The target is 30S ribosomal protein S9 from the Parcubacteria group.

Target sequence: MPRAKAKTPKKKKVEEKKEPLAPARYIEAVGRRKTAVARVRLYPGSAGVSVNERTIETYFPWLTLQETALAPLKRAAQDAKYKITAKISGGGIRAQAEALRLGISRALVKERAELRPVLKKLDFLK

Starting minibinder: QNELDRKLEDVYEKYFHYFDKKTTEVQEILYHIVKKGRFSKKDIRRLKKLKKKMPKEIQEMIEEVIKVLKEFQ

Predicted structure:
């Protein structure tokens, strides 16, 4: 049900927020590398990447780490916009970037099953 | 520059588990130094000022970062 121009703030029952009318939909997946674990949420139609509540550039200052983590988006899903939020723990910083790569890849496959062969060939599902 | 970058990465690897919302500005300073490949005395002054507000482990990290930066002045 679209919300017309009713300007009065209103209370919602489920997952209520003061921002959008409905909670943003996301696809959740987990990637692992060594002891690193990345819990990834993929939001189609939005943009931006955060890791542990920081921008990816702040969390992974080295460009090679940023490129490792975001390779699935750049190599397999440039045709669409995706927002990524991730909570990552464990392992070293490089293992965390690889765990994030796997988590993003798995979320992409859940959203778009046709990406599985491409991501598998690139070794981003390992 | 590659040596500065490597030494900063070694310090970052040692301490990154302690980062949270309070440490964002420190992380941003490091990001910009790494991105530019250079730094100034202003960066060191900013780090010293921020150090006073940080938990013990991040204070130690900042001290190590400053030591590395001064090595390359």
């Amino acid at each position: 049900m679209p919300r017309a121009k009713a300007k009065t703030p209103k209370k919602k029952k489920v997952e209520e927020k003061k921002e959008p009318l409905a909670p943003a939909r996301y696809i959740e997946a987990v990637g692992r590398r060594k002891t690193a674990v990345a819990r990834v949420r993929l939001y189609p139609g939005s943009a931006g990447v955060s890791v542990n509540e920081r921008t990816i550039e702040t969390y992974f200052p080295w460009l090679t780490l940023q490129e490792t983590a975001l390779a699935p988006l750049k190599r397999a899903a440039q045709d669409a916009k995706y927002k990524i939020t991730a909570k990552i723990s464990g392992g070293g910083i490089r293992a965390q970037a690889e765990a994030l790569r796997l988590g993003i890849s798995r979320a992409l496959v859940k959203e778009r099953a046709e990406l599985r062969p491409v991501l598998k060939k690139l070794d981003f599902l390992k | 520059q590659n040596e500065l970058d490597r030494k900063l990465e070694d310090v970052y690897e040692k301490y990154f588990h302690y980062f949270d919302k309070k440490t964002t500005e420190v992380q941003e300073i490091l990001y910009h130094i790494v991105k530019k490949g250079r730094f100034s005395k202003k960066d060191i002054r900013r780090l010293k000022k921020l150090k006073k507000k940080m938990p013990k482990e991040i204070q130690e990290m900042i001290e190590e970062v400053i030591k590395v930066l001064k090595e390359f002045q």

Every structure and binding outcome here is predicted from models of the complex, not measured.

## Mutant 1: E9D/F16M

Both swaps sit in the binder's first helix. The starting design has no reliable placement on the target, so E9 and F16 have no known partners. The mutant underperforms the start in silico. Its placement is also uncertain, leaving no contacts to explain why.

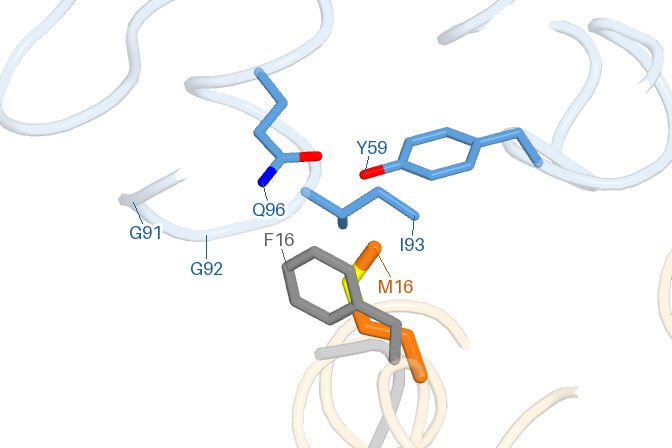
F16M near target Y59, I93 and Q96, with the old side chain gray, the new one orange and target residues blue. Each close-up shows one of several predicted models, with close polar atoms joined by dashes; some don't hold up in repeat predictions, and the text doesn't count them.

## Mutant 2: E9K/F16Y

The same positions now take a reversed charge and an added hydroxyl. This pair is expected to be a weaker binder than the start, which remains the current lead. Again, the model cannot say where it docks.

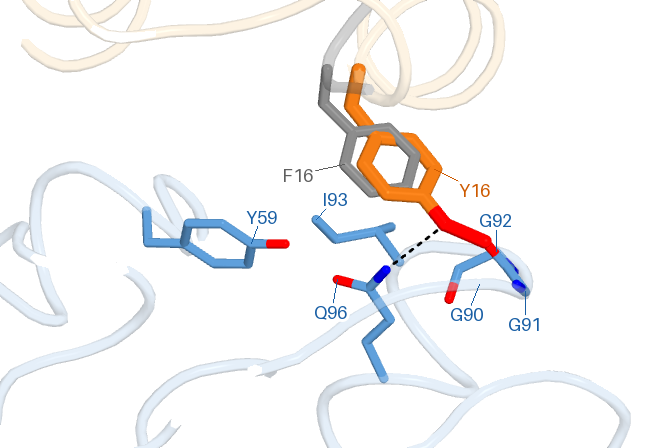
F16Y beside target Y59, G90 to I93 and Q96.

## Mutant 3: D5N/D43E

Neither D5 in helix 1 nor D43 in helix 3 has an established contact. Predicted binding is about level with the start, and the swaps are dropped. N5 hydrogen-bonds through its backbone to target W62, evidently to little effect, while E43 finds no lasting partner.

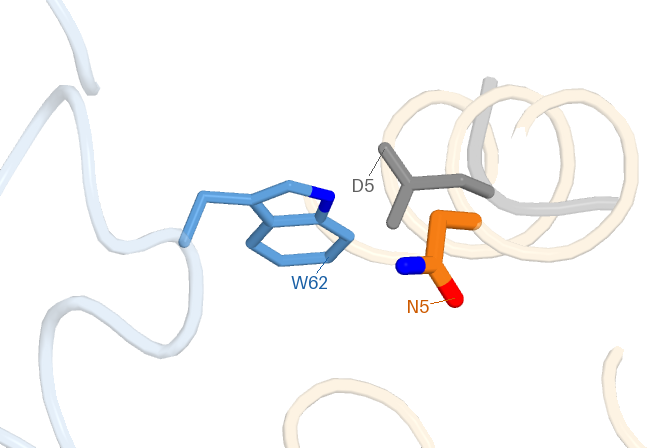
D5N with target W62.

## Mutant 4: L30F/D43E

D43E returns alongside a swap at helix 2's L30, whose contacts are likewise unknown. The mutant outperforms the start in silico by a wide margin and becomes the current lead. F30 lies against target P61 and W62, rings that suit an aromatic neighbor. E43 stays uninvolved, so F30 is the likelier cause, though it is never tested alone.

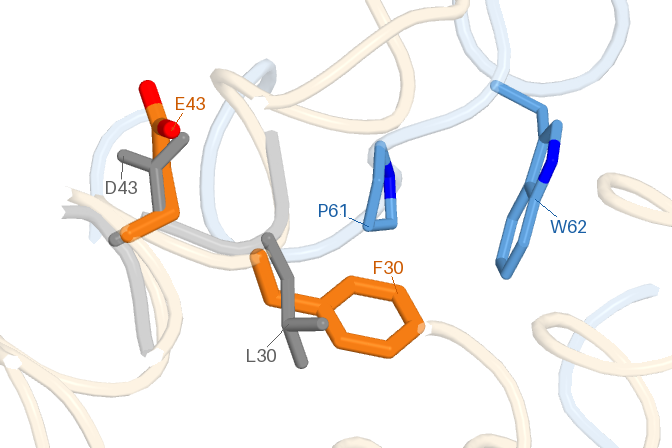
L30F/D43E, shown with target P61 and W62.

## Mutant 5: F16I/H17N

In the current lead, F16 rests against target Y59, G92, I93 and Q96, while H17 holds nothing consistently. The mutant is expected to be a much stronger binder, and both swaps carry forward.

I16 keeps Y59 and I93. N17 hydrogen-bonds to target Q96 and the backbone of G90 and G91. Elsewhere, binder E13 gains contact with I93 and F30 loosens from P61. Glycines leave their backbone accessible to a small amide, and the slimmer I16 may help it approach.

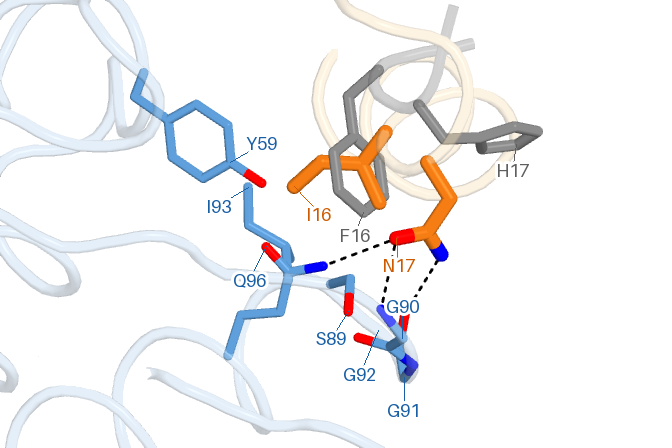
F16I/H17N with target Y59, S89 to I93 and Q96.

## Mutant 6: K21D/T23I

Early in helix 2, K21 forms a salt bridge with target E53, and T23 grazes R54. In silico, this mutant falls far short of the current lead. D21 puts a negative charge beside E53, probably turning attraction into repulsion. I23 still only grazes R54. Binder Q27 gains contact with R54, but D5 loses its hydrogen bond to W62.

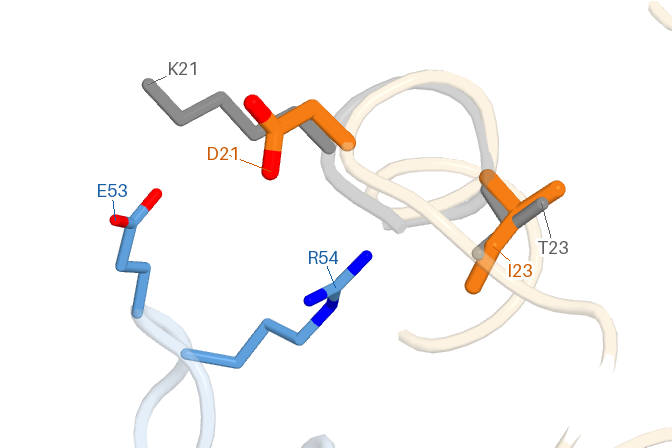
K21D/T23I beside target E53 and R54.

## Mutant 7: Y12Q/E28K

Y12, in helix 1, hydrogen-bonds to the backbone of target T58 and Y59 and nestles against P61, W62 and I93. E28, in helix 2, only brushes T58. Predicted binding is much weaker, and the mutant has no dependable docking position. Glutamine can hydrogen-bond but lacks tyrosine's broad ring, a plausible loss, although the charge reversal may contribute.

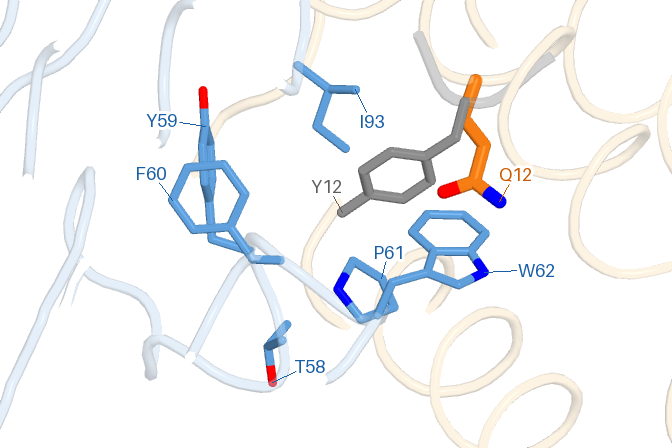
Y12Q laid onto the earlier design's pose, with target T58 to W62 and I93.

## Mutant 8: Y12V/I16Y

These swaps change Y12, with its ring contacts and hydrogen bonds, and I16, which sits against target Y59 and I93. The pair badly underperforms the current lead in silico, and its placement becomes uncertain. Valine has neither tyrosine's reach nor its hydroxyl, and a ring one helical turn away apparently cannot compensate.

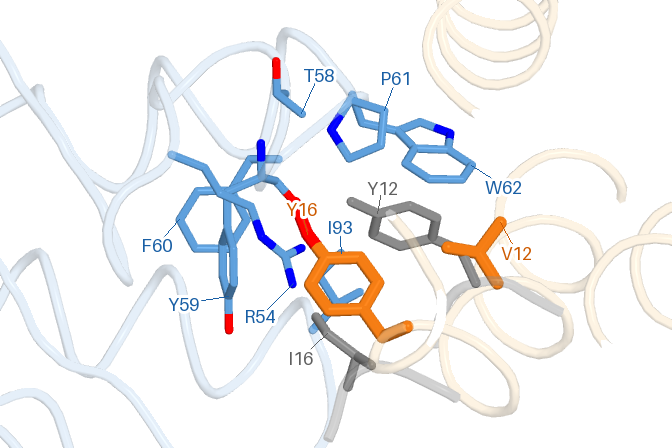
Y12V/I16Y among target R54, T58 to W62 and I93.

## Mutant 9: E9S/V34L

E9 leans on target W62 and forms a salt bridge with R94, while V34 in helix 2 meets P61 and W62. A much weaker binder is expected. S9 still touches W62 and L34 keeps both partners, but the bridge disappears, as does binder E13's hydrogen bond to the I93 backbone. Serine may simply be too short to engage R94.

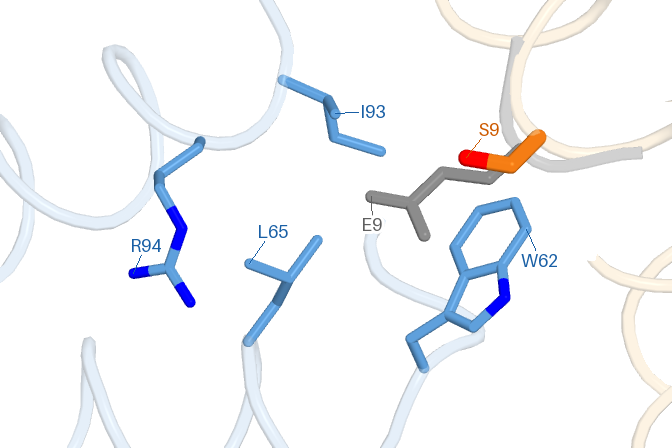
E9S with target W62, L65, I93 and R94.

## Mutant 10: L8G/E13P

L8 skims target W62. E13 lies against G92 and I93 and hydrogen-bonds to the latter's backbone. The mutant does far worse in silico, with no trustworthy placement. Glycine makes helices floppy and proline interrupts their hydrogen bonding, so together they probably disrupt helix 1.

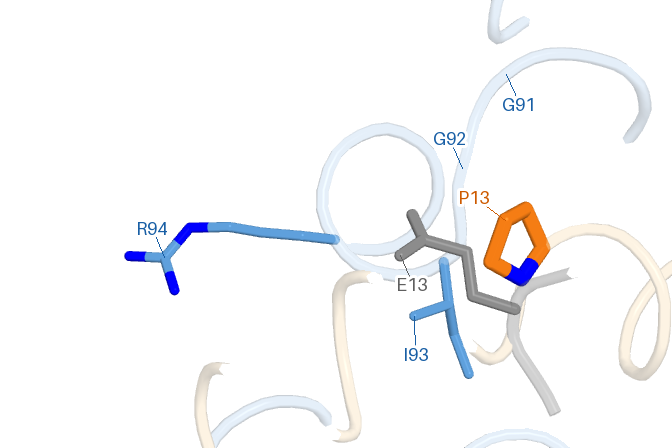
E13P beside target G91 to R94.

## Mutant 11: I16L/V34P

Both old residues make hydrophobic contacts, I16 with target Y59 and I93, and V34 with P61 and W62. The result is predicted to bind much more weakly, and the model cannot settle on a complex. Proline may distort helix 2, so this says little about leucine at 16.

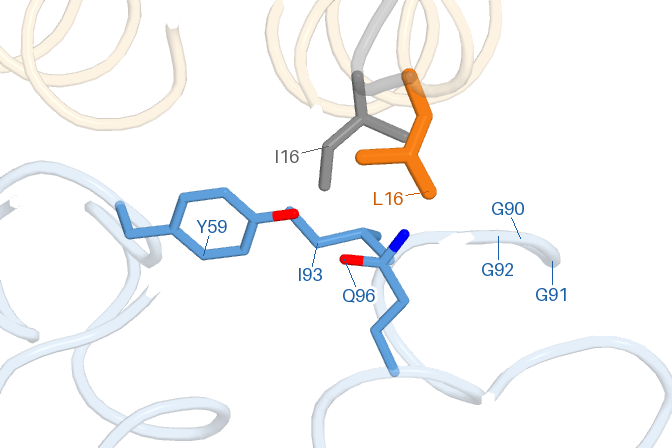
I16L laid onto the earlier design's pose, with target Y59, G90 to I93 and Q96.

## Mutant 12: D20G/K35R

D20, in the loop after helix 1, hydrogen-bonds through its backbone to target R54. K35 in helix 2 has no regular partner. The mutant roughly matches the current lead in silico and is not kept. G20 preserves the bond, which needs no side chain, and R35 remains unengaged.

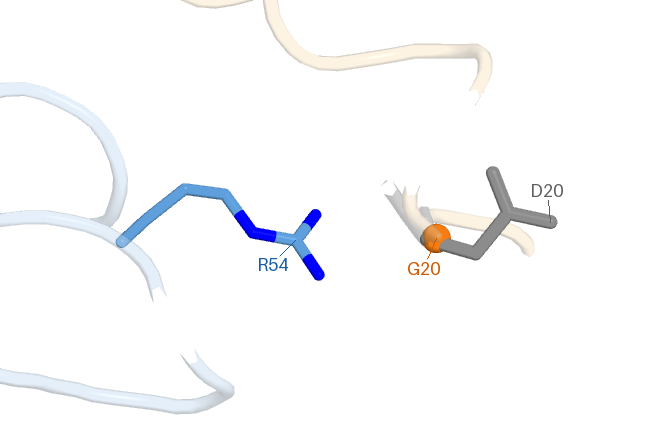
D20G with target R54.

## Mutant 13: E9F/E13D

E9 contacts target W62 and pairs with R94, while E13 touches G92 and I93 and bonds to the I93 backbone. This mutant is expected to be a stronger binder and takes over as the current lead.

F9 spreads across W62, L65, I93 and R94. The shorter D13 gives up G92 but keeps I93 and the hydrogen bond. Covering this largely hydrophobic patch may be worth more than the salt bridge, though the two swaps are not separated.

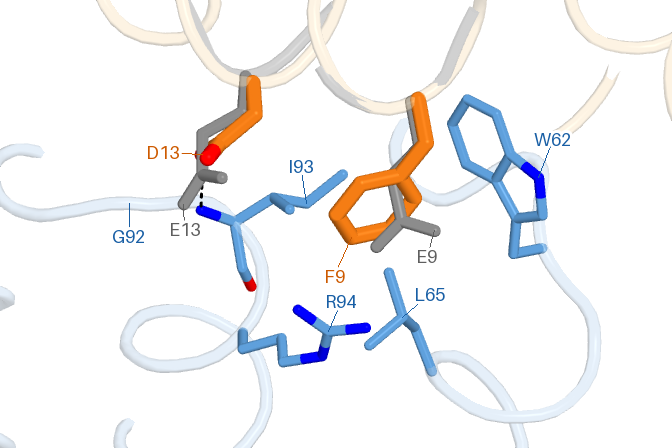
E9F/E13D with target W62, L65 and G92 to R94.

## Mutant 14: F9E/N17H

Two positions revert: F9, which covers the patch around target W62, and N17, which bonds to G90, G91 and Q96. The mutant underperforms heavily in silico. E9 regains the R94 salt bridge but misses L65, and H17 touches G90 without hydrogen bonding. Binder F30 settles against P61 and W62, but D5 loses W62 and I16 loses Y59. Both reversions plausibly contribute.

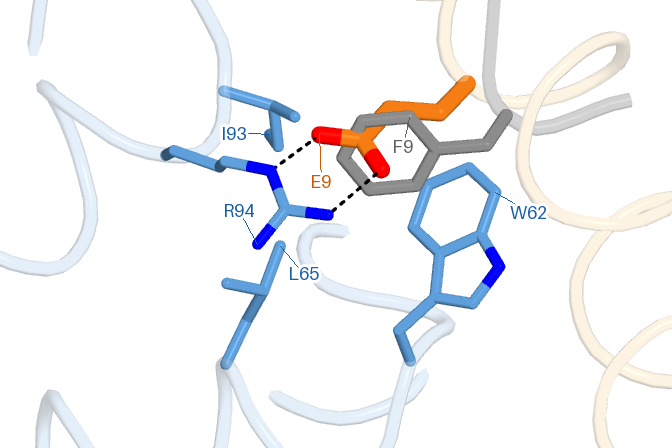
F9E with target W62, L65, I93 and R94.

## Mutant 15: N17H/T24I

N17 and its hydrogen bonds are swapped again, this time with helix 2's T24, which lightly touches target R54 and T58. The mutant is expected to be a weaker binder than the current lead.

H17 touches both glycines and bonds to the G91 backbone, but loses the bonds to G90 and Q96. Binder I24 and T23 engage R54, while F9 slips off R94. Histidine seems an incomplete substitute for asparagine's amide.

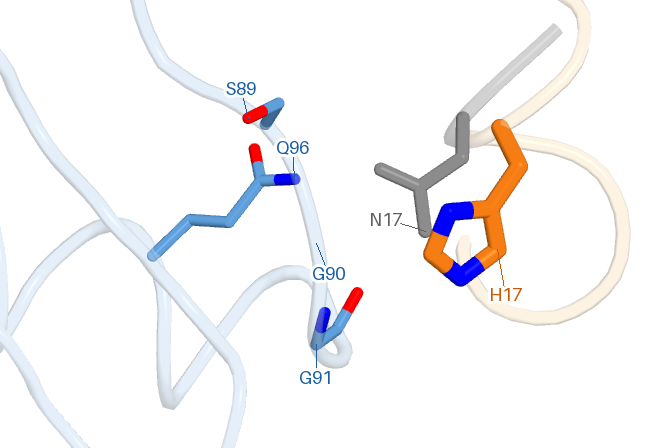
N17H beside target S89, G90, G91 and Q96.

## Mutant 16: D20W/F30N

D20 supplies the backbone bond to target R54, and F30 now only brushes P61 and W62. In silico, the pair trails the current lead by a long way and has no reliable docking position. Tryptophan may crowd the loop, or asparagine may weaken helix 2 and its hydrophobic face.

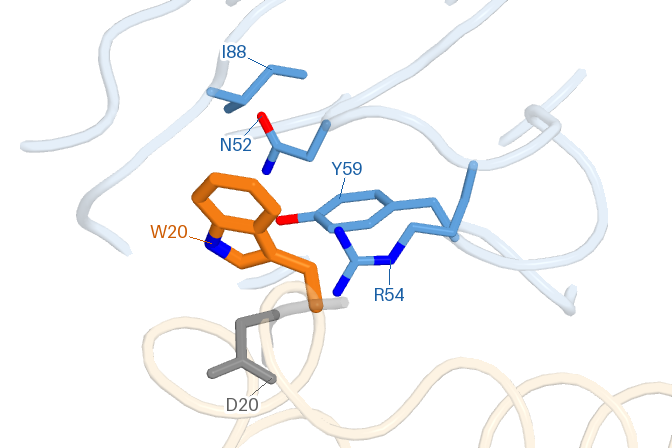
D20W laid onto the earlier design's pose, with target N52, R54, Y59 and I88.

## Mutant 17: L8F/F19W

L8 in helix 1 and F19 in the loop only skim target W62 and R54, respectively. Enlarging both gives a much weaker predicted binder. The new rings remain just as peripheral, and binder Q27 gains contact with T58, so the contacts do not explain the drop.

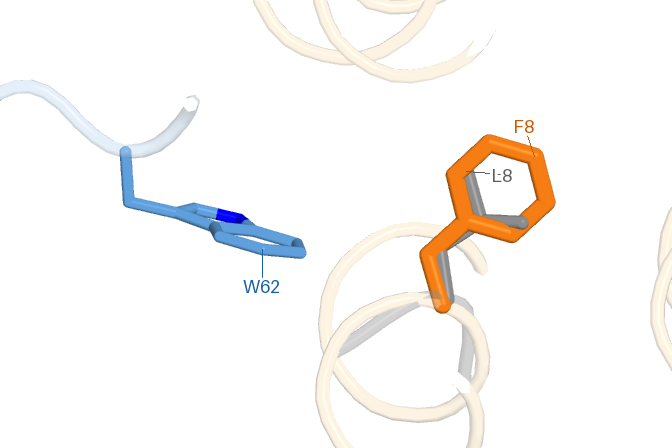
L8F with target W62.

## What the target wants

The best design is mutant 13, which carries E9F/E13D/F16I/H17N/L30F/D43E. It has a confidently modeled interface and far outperforms the start in silico.

Final sequence: QNELDRKLFDVYDKYINYFDKKTTEVQEIFYHIVKKGRFSKKEIRRLKKLKKKMPKEIQEMIEEVIKVLKEFQ

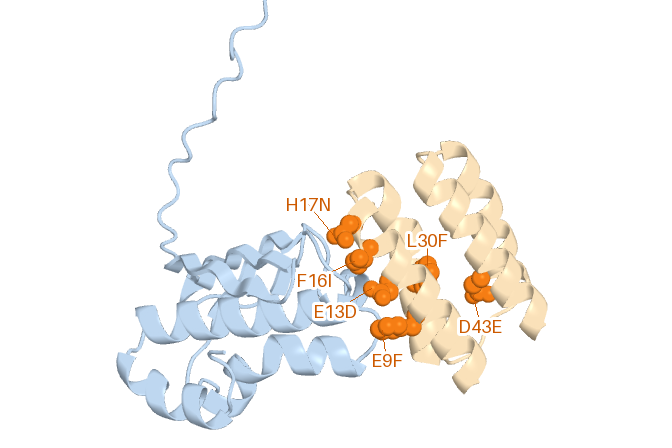
The final complex, with the target pale blue, the binder pale orange and side chains that differ from the start as orange spheres.

The predictions favor hydrophobic cover over target Y59, P61, W62, L65 and I93. Helix 1 supplies it through aromatic F9 and Y12 and branched I16, and helix 2 through Y31 and V34. F30 arrives with a large predicted gain, though its final contact is light.

Around that patch, they favor well-placed polar groups: Y12's hydroxyl for the T58 and Y59 backbone, an acid at 13 for the I93 backbone, a small amide at 17 for G90, G91 and Q96, and a positive charge at 21 for E53. Binder D5 adds a hydrogen bond to W62, while Q27 and the backbone at 20 hold R54.

They argue against an acid facing E53, removing Y12's ring, histidine at 17, proline in the contact helices and extra bulk at 8, 19 or 20. Since every mutant pairs two swaps, these preferences remain inferences.